Reshaping a nanobody against holo-[acyl-carrier-protein] synthase

How does a binder grip a surface that is both oily and charged? The target, holo-[acyl-carrier-protein] synthase from an unclassified Candidatus Omnitrophota bacterium, presents a largely helical site where arginines, lysines and a few acidic residues sit among phenylalanines and leucines. Covering nonpolar groups usually pays, while burying an unpartnered charge is costly. All structures and outcomes here are computed from models, not measured.

Target: MKILQGIDLVKISRMEAAIKRGGKRFLERVFSKAERKYCSGKRMMFEHYAARFAAKEALIKATGIRLKKGQRLAEIEVRHEKTGKPFLSLTTAMRRAARLDARDRVELSIAHEREYAIANVVIVKPR

Starting nanobody: EVQLVESGGGVVQPGGSLRLSCVASRITSTLVAMAWYRQTPGNQRDWLATIMIFGNTYYADSVKGRFTVSRDNAKNTVYLQMNSLRPEDTALYYCRDDLHEYWGQGTLVTVSS

The two are predicted to dock like this:
């Protein structure tokens, strides 16, 4: 059994500034359409954007992927179960780049409070 | 944690040019948004330019048309080409991973006749 971990901390005000400076082009390249719809519907939208960004970065830290030409952070998507629990959904290309197969478990936890959003990713590889 | 090291600062005459470099090492993130800031004594750091990993660039009004940010992702390096330099551009120049709390040490640019 092998365990991989990644953690990322994002200051929410910096995410707000990045979105305001980069606009639609930034949003579309970093966040999926579903993520943008979810976050933009929240009163505290920048907390939710920062949390999604932190989750993507945490996955990258856990797996060691580096984005290649043509790949986008939007390909690492934060989604929600019916219970409201967040989970990561990756495109086929991104799963392959991350060396994640069907036996691997990817667990996500996110939190945000006032100034910061934090995400942790734990990956369990059975053997 | 990323480590950022700026270089390329120096003394230049008004109207001159300089190219700053920022090399990132110990990289555990994608460096999605890299930015340049500058600081004069007694003042806050002023944002100058941002470059996205995707190539998009954004500039403060004070430097539009004179400064150009670029990046070489294979070398984990971000550049700031500074043209038509003015005495008010004299400052300590920093690069930053703009979505995280990572700063370089800075490189000094002096514009004087």
């Amino acid at each position: 059994m092998k365990i991989l971990q990644g953690i990322d901390l994002v200051k929410i005000s910096r995410m707000e500034a990045a979105i305001k400076r980069g606009g639609k082009r930034f949003l579309e390249r970093v966040f999926s359409k579903a993520e943008r719809k979810y976050c933009s519907g929240k009163r505290m939208m920048f907390e939710h954007y920062a949390a999604r960004f932190a989750a993507k970065e945490a996955l990258i830290k856990a797996t060691g992927i580096r984005l290649k030409k043509g790949q986008r952070l939007a390909e690492i998507e934060v989604r929600h179960e019916k219970t409201g629990k967040p989970f990561l959904s990756l495109t086929t290309a991104m799963r392959r780049a991350a060396r994640l197969d069907a036996r691997d478990r990817v667990e996500l936890s996110i939190a945000h409070e006032r100034e910061y959003a934090i995400a942790n990713v734990v990956i369990v590889k059975p053997r | 944690e990323v480590q950022l090291v700026e270089s390329g600062g120096g003394v230049v005459q008004p109207g001159g040019s300089l190219r700053l470099s920022c090399v990132a090492s110990r990289i555990t993130s994608t460096l999605v948004a890299m930015a340049w800031y500058r600081q004069t004594p007694g003042n806050q750091r002023d944002w100058l330019a941002t470059i996205m990993i995707f190539g998009n660039t954004y500039y403060a009004d004070s430097v539009k048309g004179r400064f150009t940010v670029s990046r070489d992702n294979a070398k984990n390096t971000v550049y700031l080409q500074m043209n038509s330099l003015r005495p008010e551009d004299t400052a300590l120049y920093y690069c930053r991973d703009d979505l995280h709390e990572y700063w370089g040490q800075g490189t000094l640019v002096t514009v004087s006749s």

Numbering runs sequentially along each chain, without an antibody scheme. Each trial makes one or more swaps in the template, the best design so far, and is compared with it.

Trial 1. Valine 32 in the binder's CDR1, which rests against the target's Phe53 and Leu73, goes to histidine. The swap is expected to weaken binding, and the template stays. The model cannot place this variant reliably. A polar ring is probably a poor match for such oily neighbors.

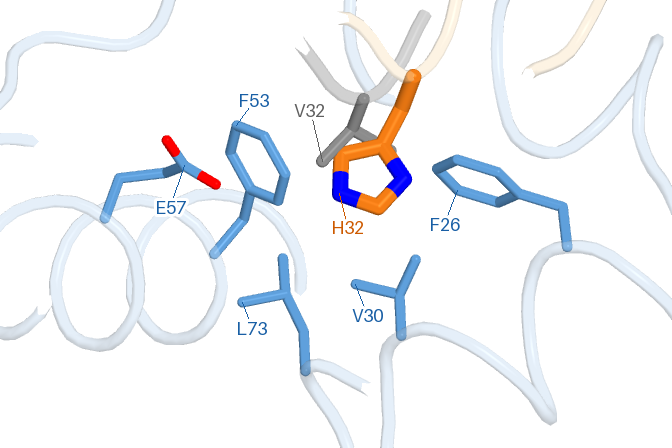
Valine 32 to histidine near the target's Phe53 and Leu73, with the old side chain gray, the new one orange and target residues blue. In every panel, a dashed line is a polar contact in that particular model; a bond that most other predictions lack is treated as absent in the text.

Trial 2. Threonine 28 in CDR1, lying against the target's Lys61, becomes valine. If tested, this should come out about level with the template, which is kept. Valine only grazes Lys61, and some contacts elsewhere lapse, including the salt bridge from binder Glu101 to target Arg14. The threonine hydroxyl seems to contribute little.

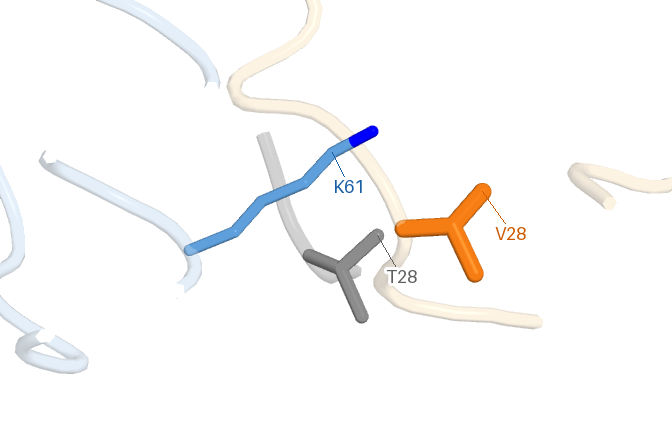
Threonine 28 to valine beside the target's Lys61.

Trial 3. The swap is glutamate 101 to arginine in CDR3, where the glutamate leans on the target's Arg14 and forms a salt bridge with it. The predicted effect is a much looser hold, so the swap is dropped. No dependable pose emerges, but reversing the charge would replace attraction with repulsion, close to the binder's already positive Arg96.

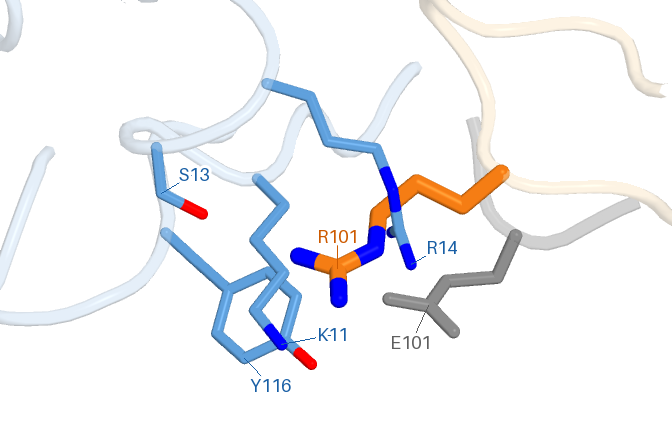
Glutamate 101 to arginine, laid onto the earlier pose, near the target's Lys11 and Arg14.

Trial 4. Valine 32 goes to tryptophan, methionine 52 to phenylalanine, tyrosine 58 to phenylalanine and aspartate 98 to asparagine. On the target, the valine touches Phe53 and Leu73, and the methionine Phe26. The tyrosine meets Arg21 and hydrogen-bonds to the Gly22 backbone, while the aspartate pairs with Arg21. After these swaps, the binder likely binds far more loosely, and none is kept. Its placement is uncertain. The larger side chains may crowd the interface, but no single swap can be blamed.

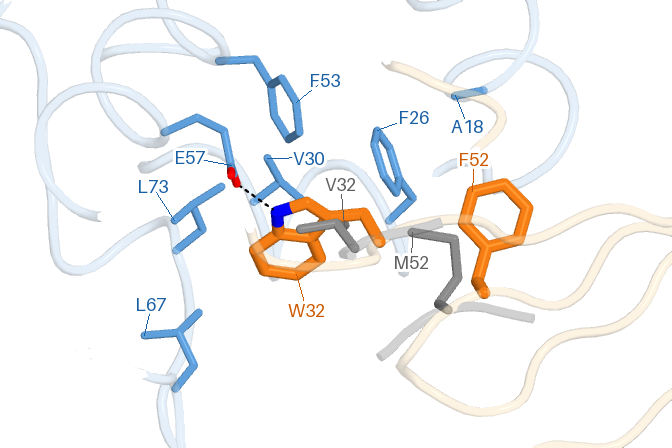
Valine 32 to tryptophan and methionine 52 to phenylalanine among the target's Phe26, Phe53 and Leu73.

Trial 5. Valine 32, still against the target's Phe53 and Leu73, now goes to arginine. My read of the prediction is probably a large loss in affinity, so valine remains. The model finds no convincing arrangement. Arginine would push a long, charged side chain into a nonpolar patch, plausibly a harsher mismatch than histidine.

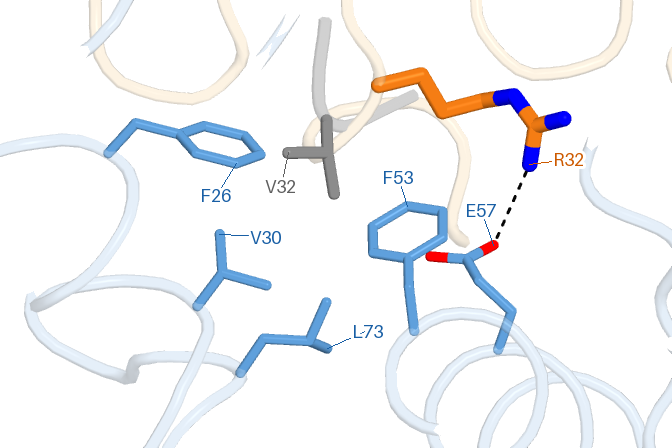
Valine 32 to arginine near the target's Phe26, Phe53 and Leu73.

Trial 6. Arginine 96 in CDR3, which touches the target's Arg14 despite their like charges, becomes lysine. The modeled interaction is essentially undisturbed, and the template stands. Lysine no longer presses on Arg14, nor does binder Glu101, while the backbone of binder Ile27 gains a hydrogen bond to target Arg66. A positive charge still sits near Arg14, which may explain the small difference.

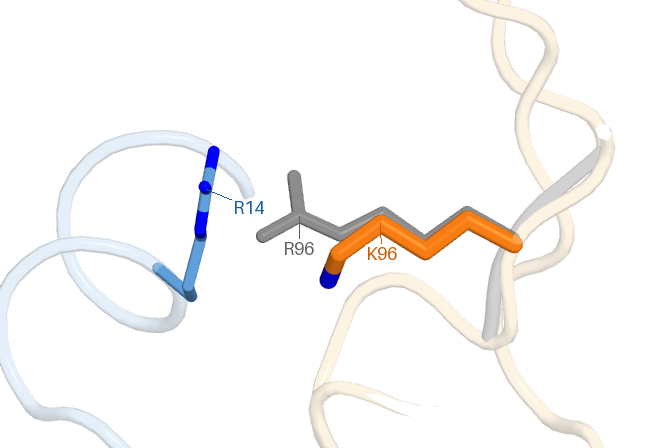
Arginine 96 to lysine beside the target's Arg14.

Trial 7. Leucine 99 in CDR3, nestled against the target's Met15 and Phe53, goes to tyrosine. This is expected to weaken binding and is set aside. With no trustworthy pose, the cause is a guess: the spot may suit leucine's branched shape better than a long ring with a polar tip.

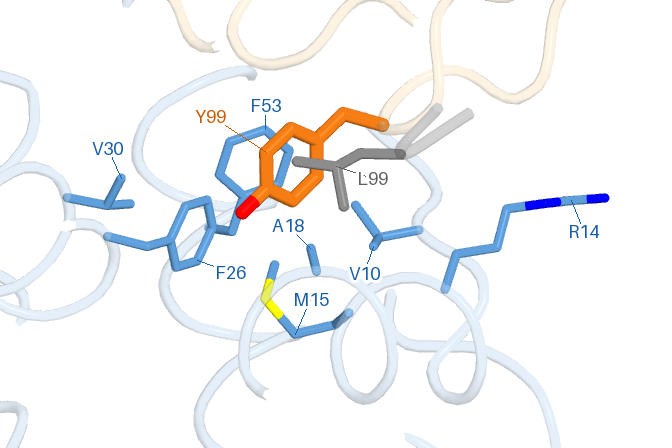
Leucine 99 to tyrosine, laid onto the earlier pose, near the target's Met15 and Phe53.

Trial 8. Glutamate 101, the salt-bridge partner of the target's Arg14, becomes leucine. In a test, this should come out behind the template, so glutamate stays. The pose is unresolved. Removing the charge appears to cost less than reversing it, suggesting that a negative group suits this positive neighborhood, even though the bridge itself lapses harmlessly in trial 2.

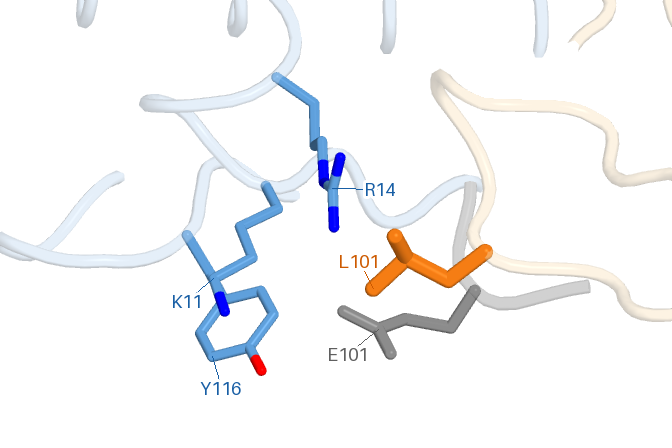
Glutamate 101 to leucine near the target's Lys11 and Arg14.

Trial 9. This trial combines threonine 30 to isoleucine, phenylalanine 54 to asparagine, arginine 96 to proline and leucine 99 to tyrosine. The threonine hydrogen-bonds to the target's Glu57 and touches its Ile60 and Leu67. The phenylalanine lies against target Arg29 and Arg72, the arginine against Arg14, and the leucine against Met15 and Phe53. The computed hold is much looser, and the set is discarded. No clear pose results. Tyrosine 99 is unfavorable alone, and losing a hydroxyl, removing a ring or constraining the backbone could each add to the damage.

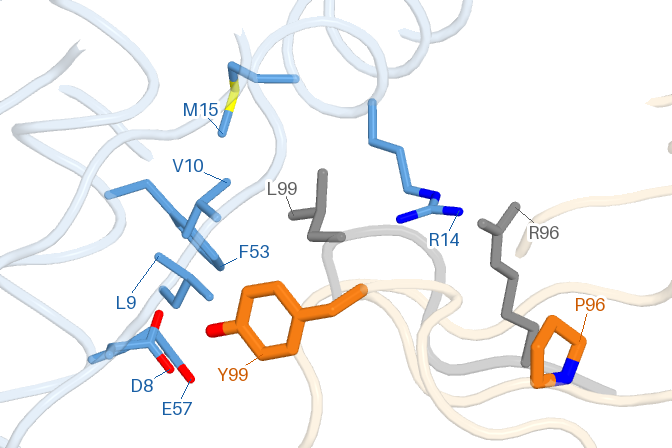
Leucine 99 to tyrosine and arginine 96 to proline, laid onto the earlier pose, near the target's Arg14, Met15 and Phe53.

Trial 10. Serine 29 in CDR1, which just brushes the target's Glu57 and Lys61, goes to isoleucine. After this swap, the binder likely binds much more loosely, so serine is retained. The variant cannot be placed with confidence, and serine's faint contacts do not explain so large a loss. A bulky, oily group may fit badly beside these charges or distort the loop.

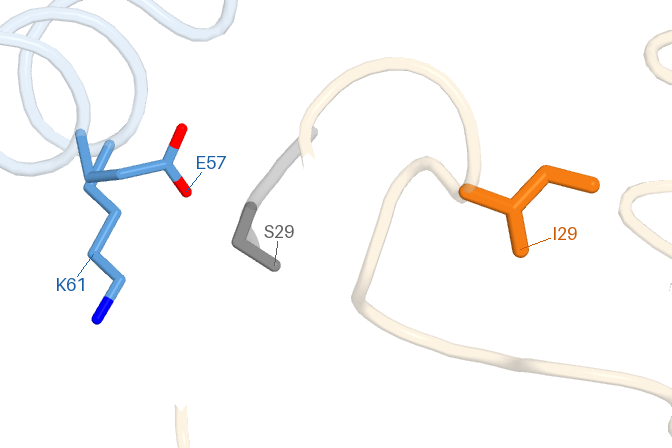
Serine 29 to isoleucine, laid onto the earlier pose, beside the target's Glu57 and Lys61.

Trial 11. Aspartate 98 in CDR3, salt-bridged to the target's Arg21, becomes tyrosine. I read the prediction as a probable steep loss in affinity, and the template is unchanged. The model settles on no firm pose. Tyrosine removes a negative charge from an arginine-rich area and adds considerable bulk, and either could be responsible.

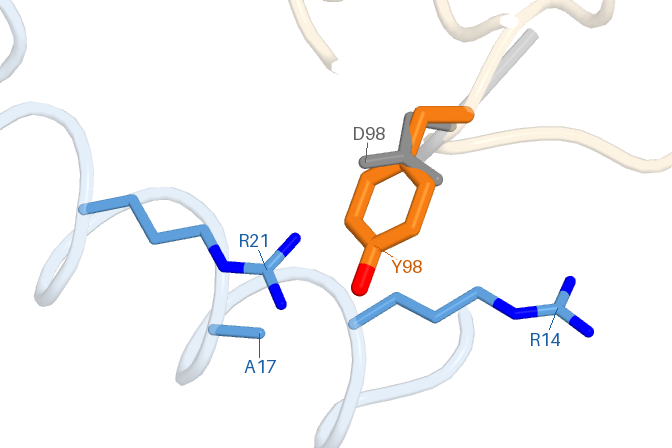
Aspartate 98 to tyrosine near the target's Arg14, Ala17 and Arg21.

Trial 12. Threonine 30 in CDR1 goes to serine. The threonine hydrogen-bonds to the target's Glu57 through both backbone and side chain, and rests against its Glu57, Ile60 and Leu67. With this swap, the modeled interaction is reinforced, and the variant becomes the template. Serine preserves the hydrogen bonds but gives up the packing. The contacts show no obvious gain, though shedding a methyl group may let the loop sit more comfortably.

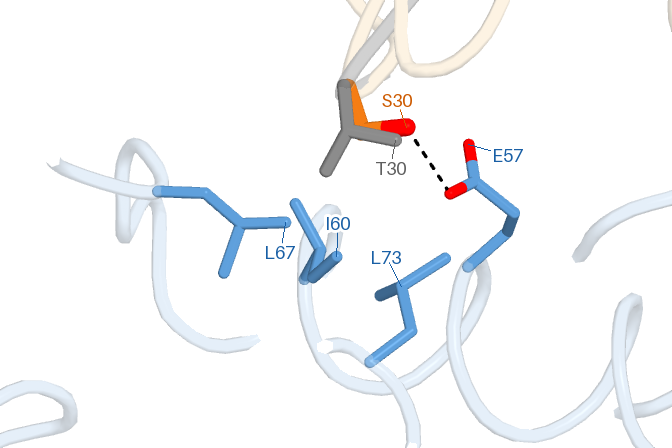
Threonine 30 to serine among the target's Glu57, Ile60 and Leu67.

Trial 13. Threonine 28 goes to isoleucine, methionine 52 to serine, asparagine 56 to leucine and tyrosine 58 to phenylalanine. In the template, the threonine skims the target's Lys61, the methionine touches its Phe26, the asparagine hydrogen-bonds to its Arg29 and the tyrosine covers its Gly22. The combination is expected to weaken binding and is not carried forward. Its pose is doubtful. Leaving Phe26 less covered is one possible cause, but the swaps cannot be separated.

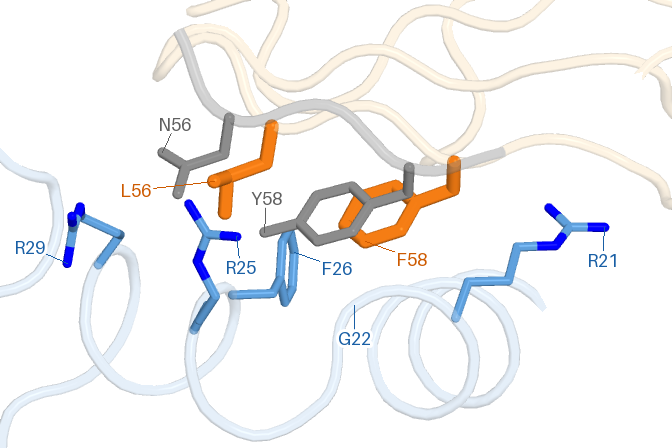
Tyrosine 58 to phenylalanine and asparagine 56 to leucine near the target's Arg21, Gly22 and Arg29.

Trial 14. Valine 32 goes to isoleucine, phenylalanine 54 to tyrosine, tyrosine 58 to phenylalanine and histidine 100 to tyrosine. Beforehand, the valine meets the target's Phe53 and Leu73, the phenylalanine its Arg29 and Arg72, and the tyrosine its Gly22. The histidine hydrogen-bonds to target Asp8 and touches Phe53 and Glu57. If tested, this set should come out ahead, and it becomes the template. Binder Ile32 now spans target Phe26 and Phe53, Tyr54 lies on target Phe26 and Arg29, and Phe58 meets target Arg21. Binder Tyr100 keeps the bond to Asp8. Fuller coverage of Phe26 may help, but the credit belongs to the group.

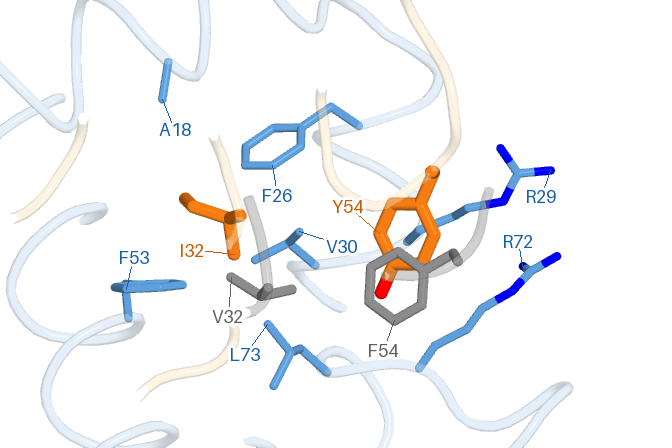
Phenylalanine 54 to tyrosine and valine 32 to isoleucine around the target's Phe26, Arg29 and Phe53.

Trial 15. Leucine 99, now touching the target's Arg14, Met15 and Phe53, becomes proline. The predicted hold is far looser, so leucine stays. Proline reaches the same partners, so its own contacts do not explain the drop. Elsewhere, binder Ile32 shifts from target Phe26 to Leu73, and binder Met52 leaves target Ala18. Proline may fill the space less well or bend CDR3 enough to disturb the wider fit.

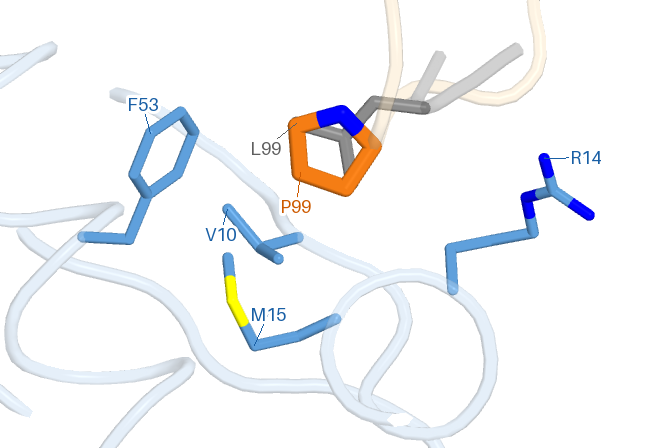
Leucine 99 to proline among the target's Arg14, Met15 and Phe53.

Trial 16. Alanine 33 in CDR1, which has no steady contact with the target, goes to tryptophan. After this swap, the binder likely binds much more tightly, and the variant takes over as template. The indole lies along the target's Arg14, Ala17, Ala18 and Arg21. The small alanines presumably leave room for a broad ring, while the arginines offer long side chains to rest against. Binder Asp98 loses its salt bridge to Arg21, so that pairing appears dispensable once the ring is present.

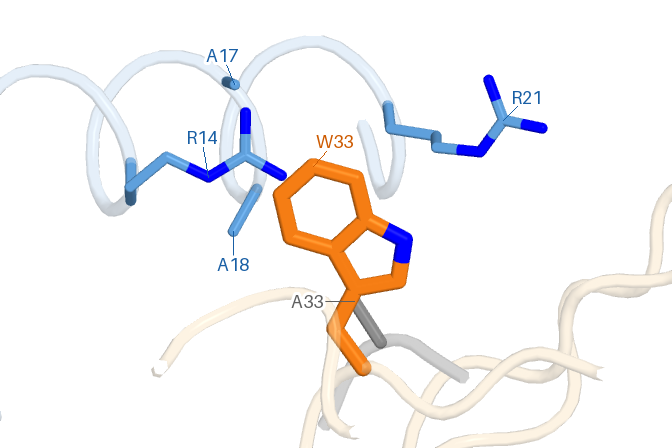
Alanine 33 to tryptophan beside the target's Arg14, Ala17, Ala18 and Arg21.

Trial 17. Serine 29 goes to aspartate, phenylalanine 58 to tyrosine, aspartate 98 to phenylalanine and leucine 99 to asparagine. The serine now hydrogen-bonds to the target's Glu57, and the phenylalanine touches its Arg21. The aspartate's backbone bonds to target Arg14, and the leucine meets Arg14, Met15 and Phe53. My read is that predicted affinity probably falls sharply, so the template holds. No credible pose appears. An acid beside Glu57 and a polar amide in leucine's oily spot are both suspects, though neither is tested alone.

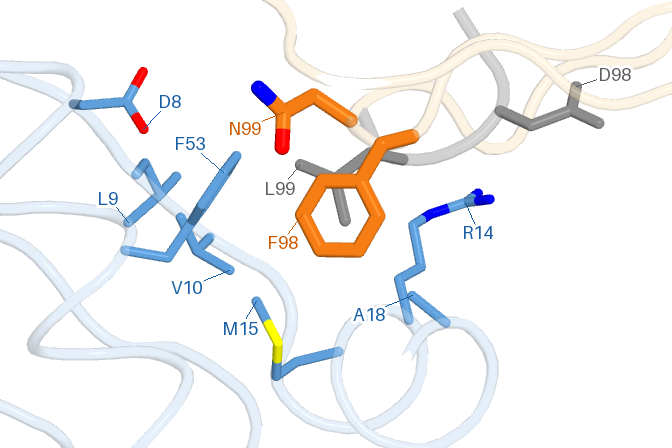
Leucine 99 to asparagine and aspartate 98 to phenylalanine near the target's Arg14, Met15 and Phe53.

Trial 18. Isoleucine 53 in CDR2, seated against the target's Phe26 and Leu73, becomes glycine. The computed interaction is severely undermined, and isoleucine is kept. The model offers no secure pose. Deleting the side chain probably leaves a hydrophobic gap and makes the loop floppier.

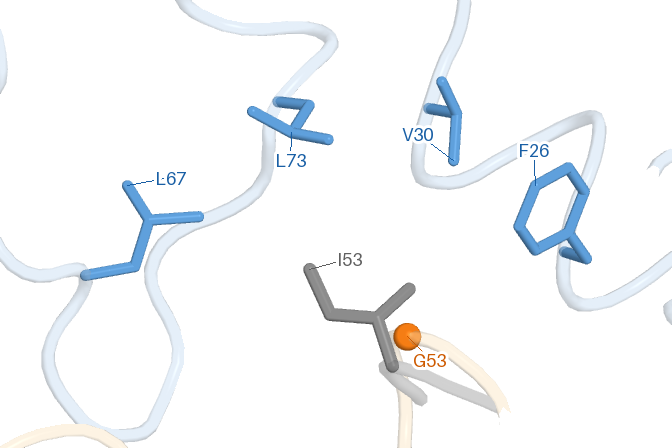
Isoleucine 53 to glycine, laid onto the earlier pose, near the target's Phe26 and Leu73.

The best design is the template from trial 16, which carries Ser30, Ile32, Trp33, Tyr54, Phe58 and Tyr100. It is predicted to bind far better than the starting nanobody, and its interface is modeled with confidence.

Final nanobody: EVQLVESGGGVVQPGGSLRLSCVASRITSSLIWMAWYRQTPGNQRDWLATIMIYGNTFYADSVKGRFTVSRDNAKNTVYLQMNSLRPEDTALYYCRDDLYEYWGQGTLVTVSS

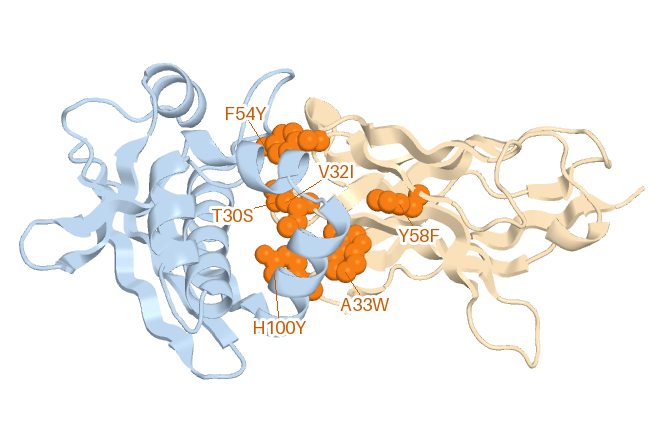
The final complex, with the target pale blue, the binder pale orange and side chains that differ from the start as orange spheres.

What does this target want? The predictions favor nonpolar side chains of the right shape over its Met15, Phe26, Phe53 and Leu73: isoleucine or valine at binder position 32, isoleucine at 53 and leucine at 99, with Met52 alongside. The largest single gain comes from tryptophan at 33, laid along the target helix from Arg14 to Arg21. Binder Tyr54, Phe58 and Tyr100 extend the interface, though they are supported only as part of a group.

At the polar spots, the predictions favor serines at binder positions 29 and 30 for hydrogen bonding to the target's Glu57, and acidic residues at 98 and 101 near its Arg14. Binder positions 28 and 96 tolerate the conservative swaps tried. The models argue against histidine or arginine at 32, a bulky oily group at 29, glycine at 53, tyrosine at 98, tyrosine or proline at 99, and removing or, above all, reversing the negative charge at 101.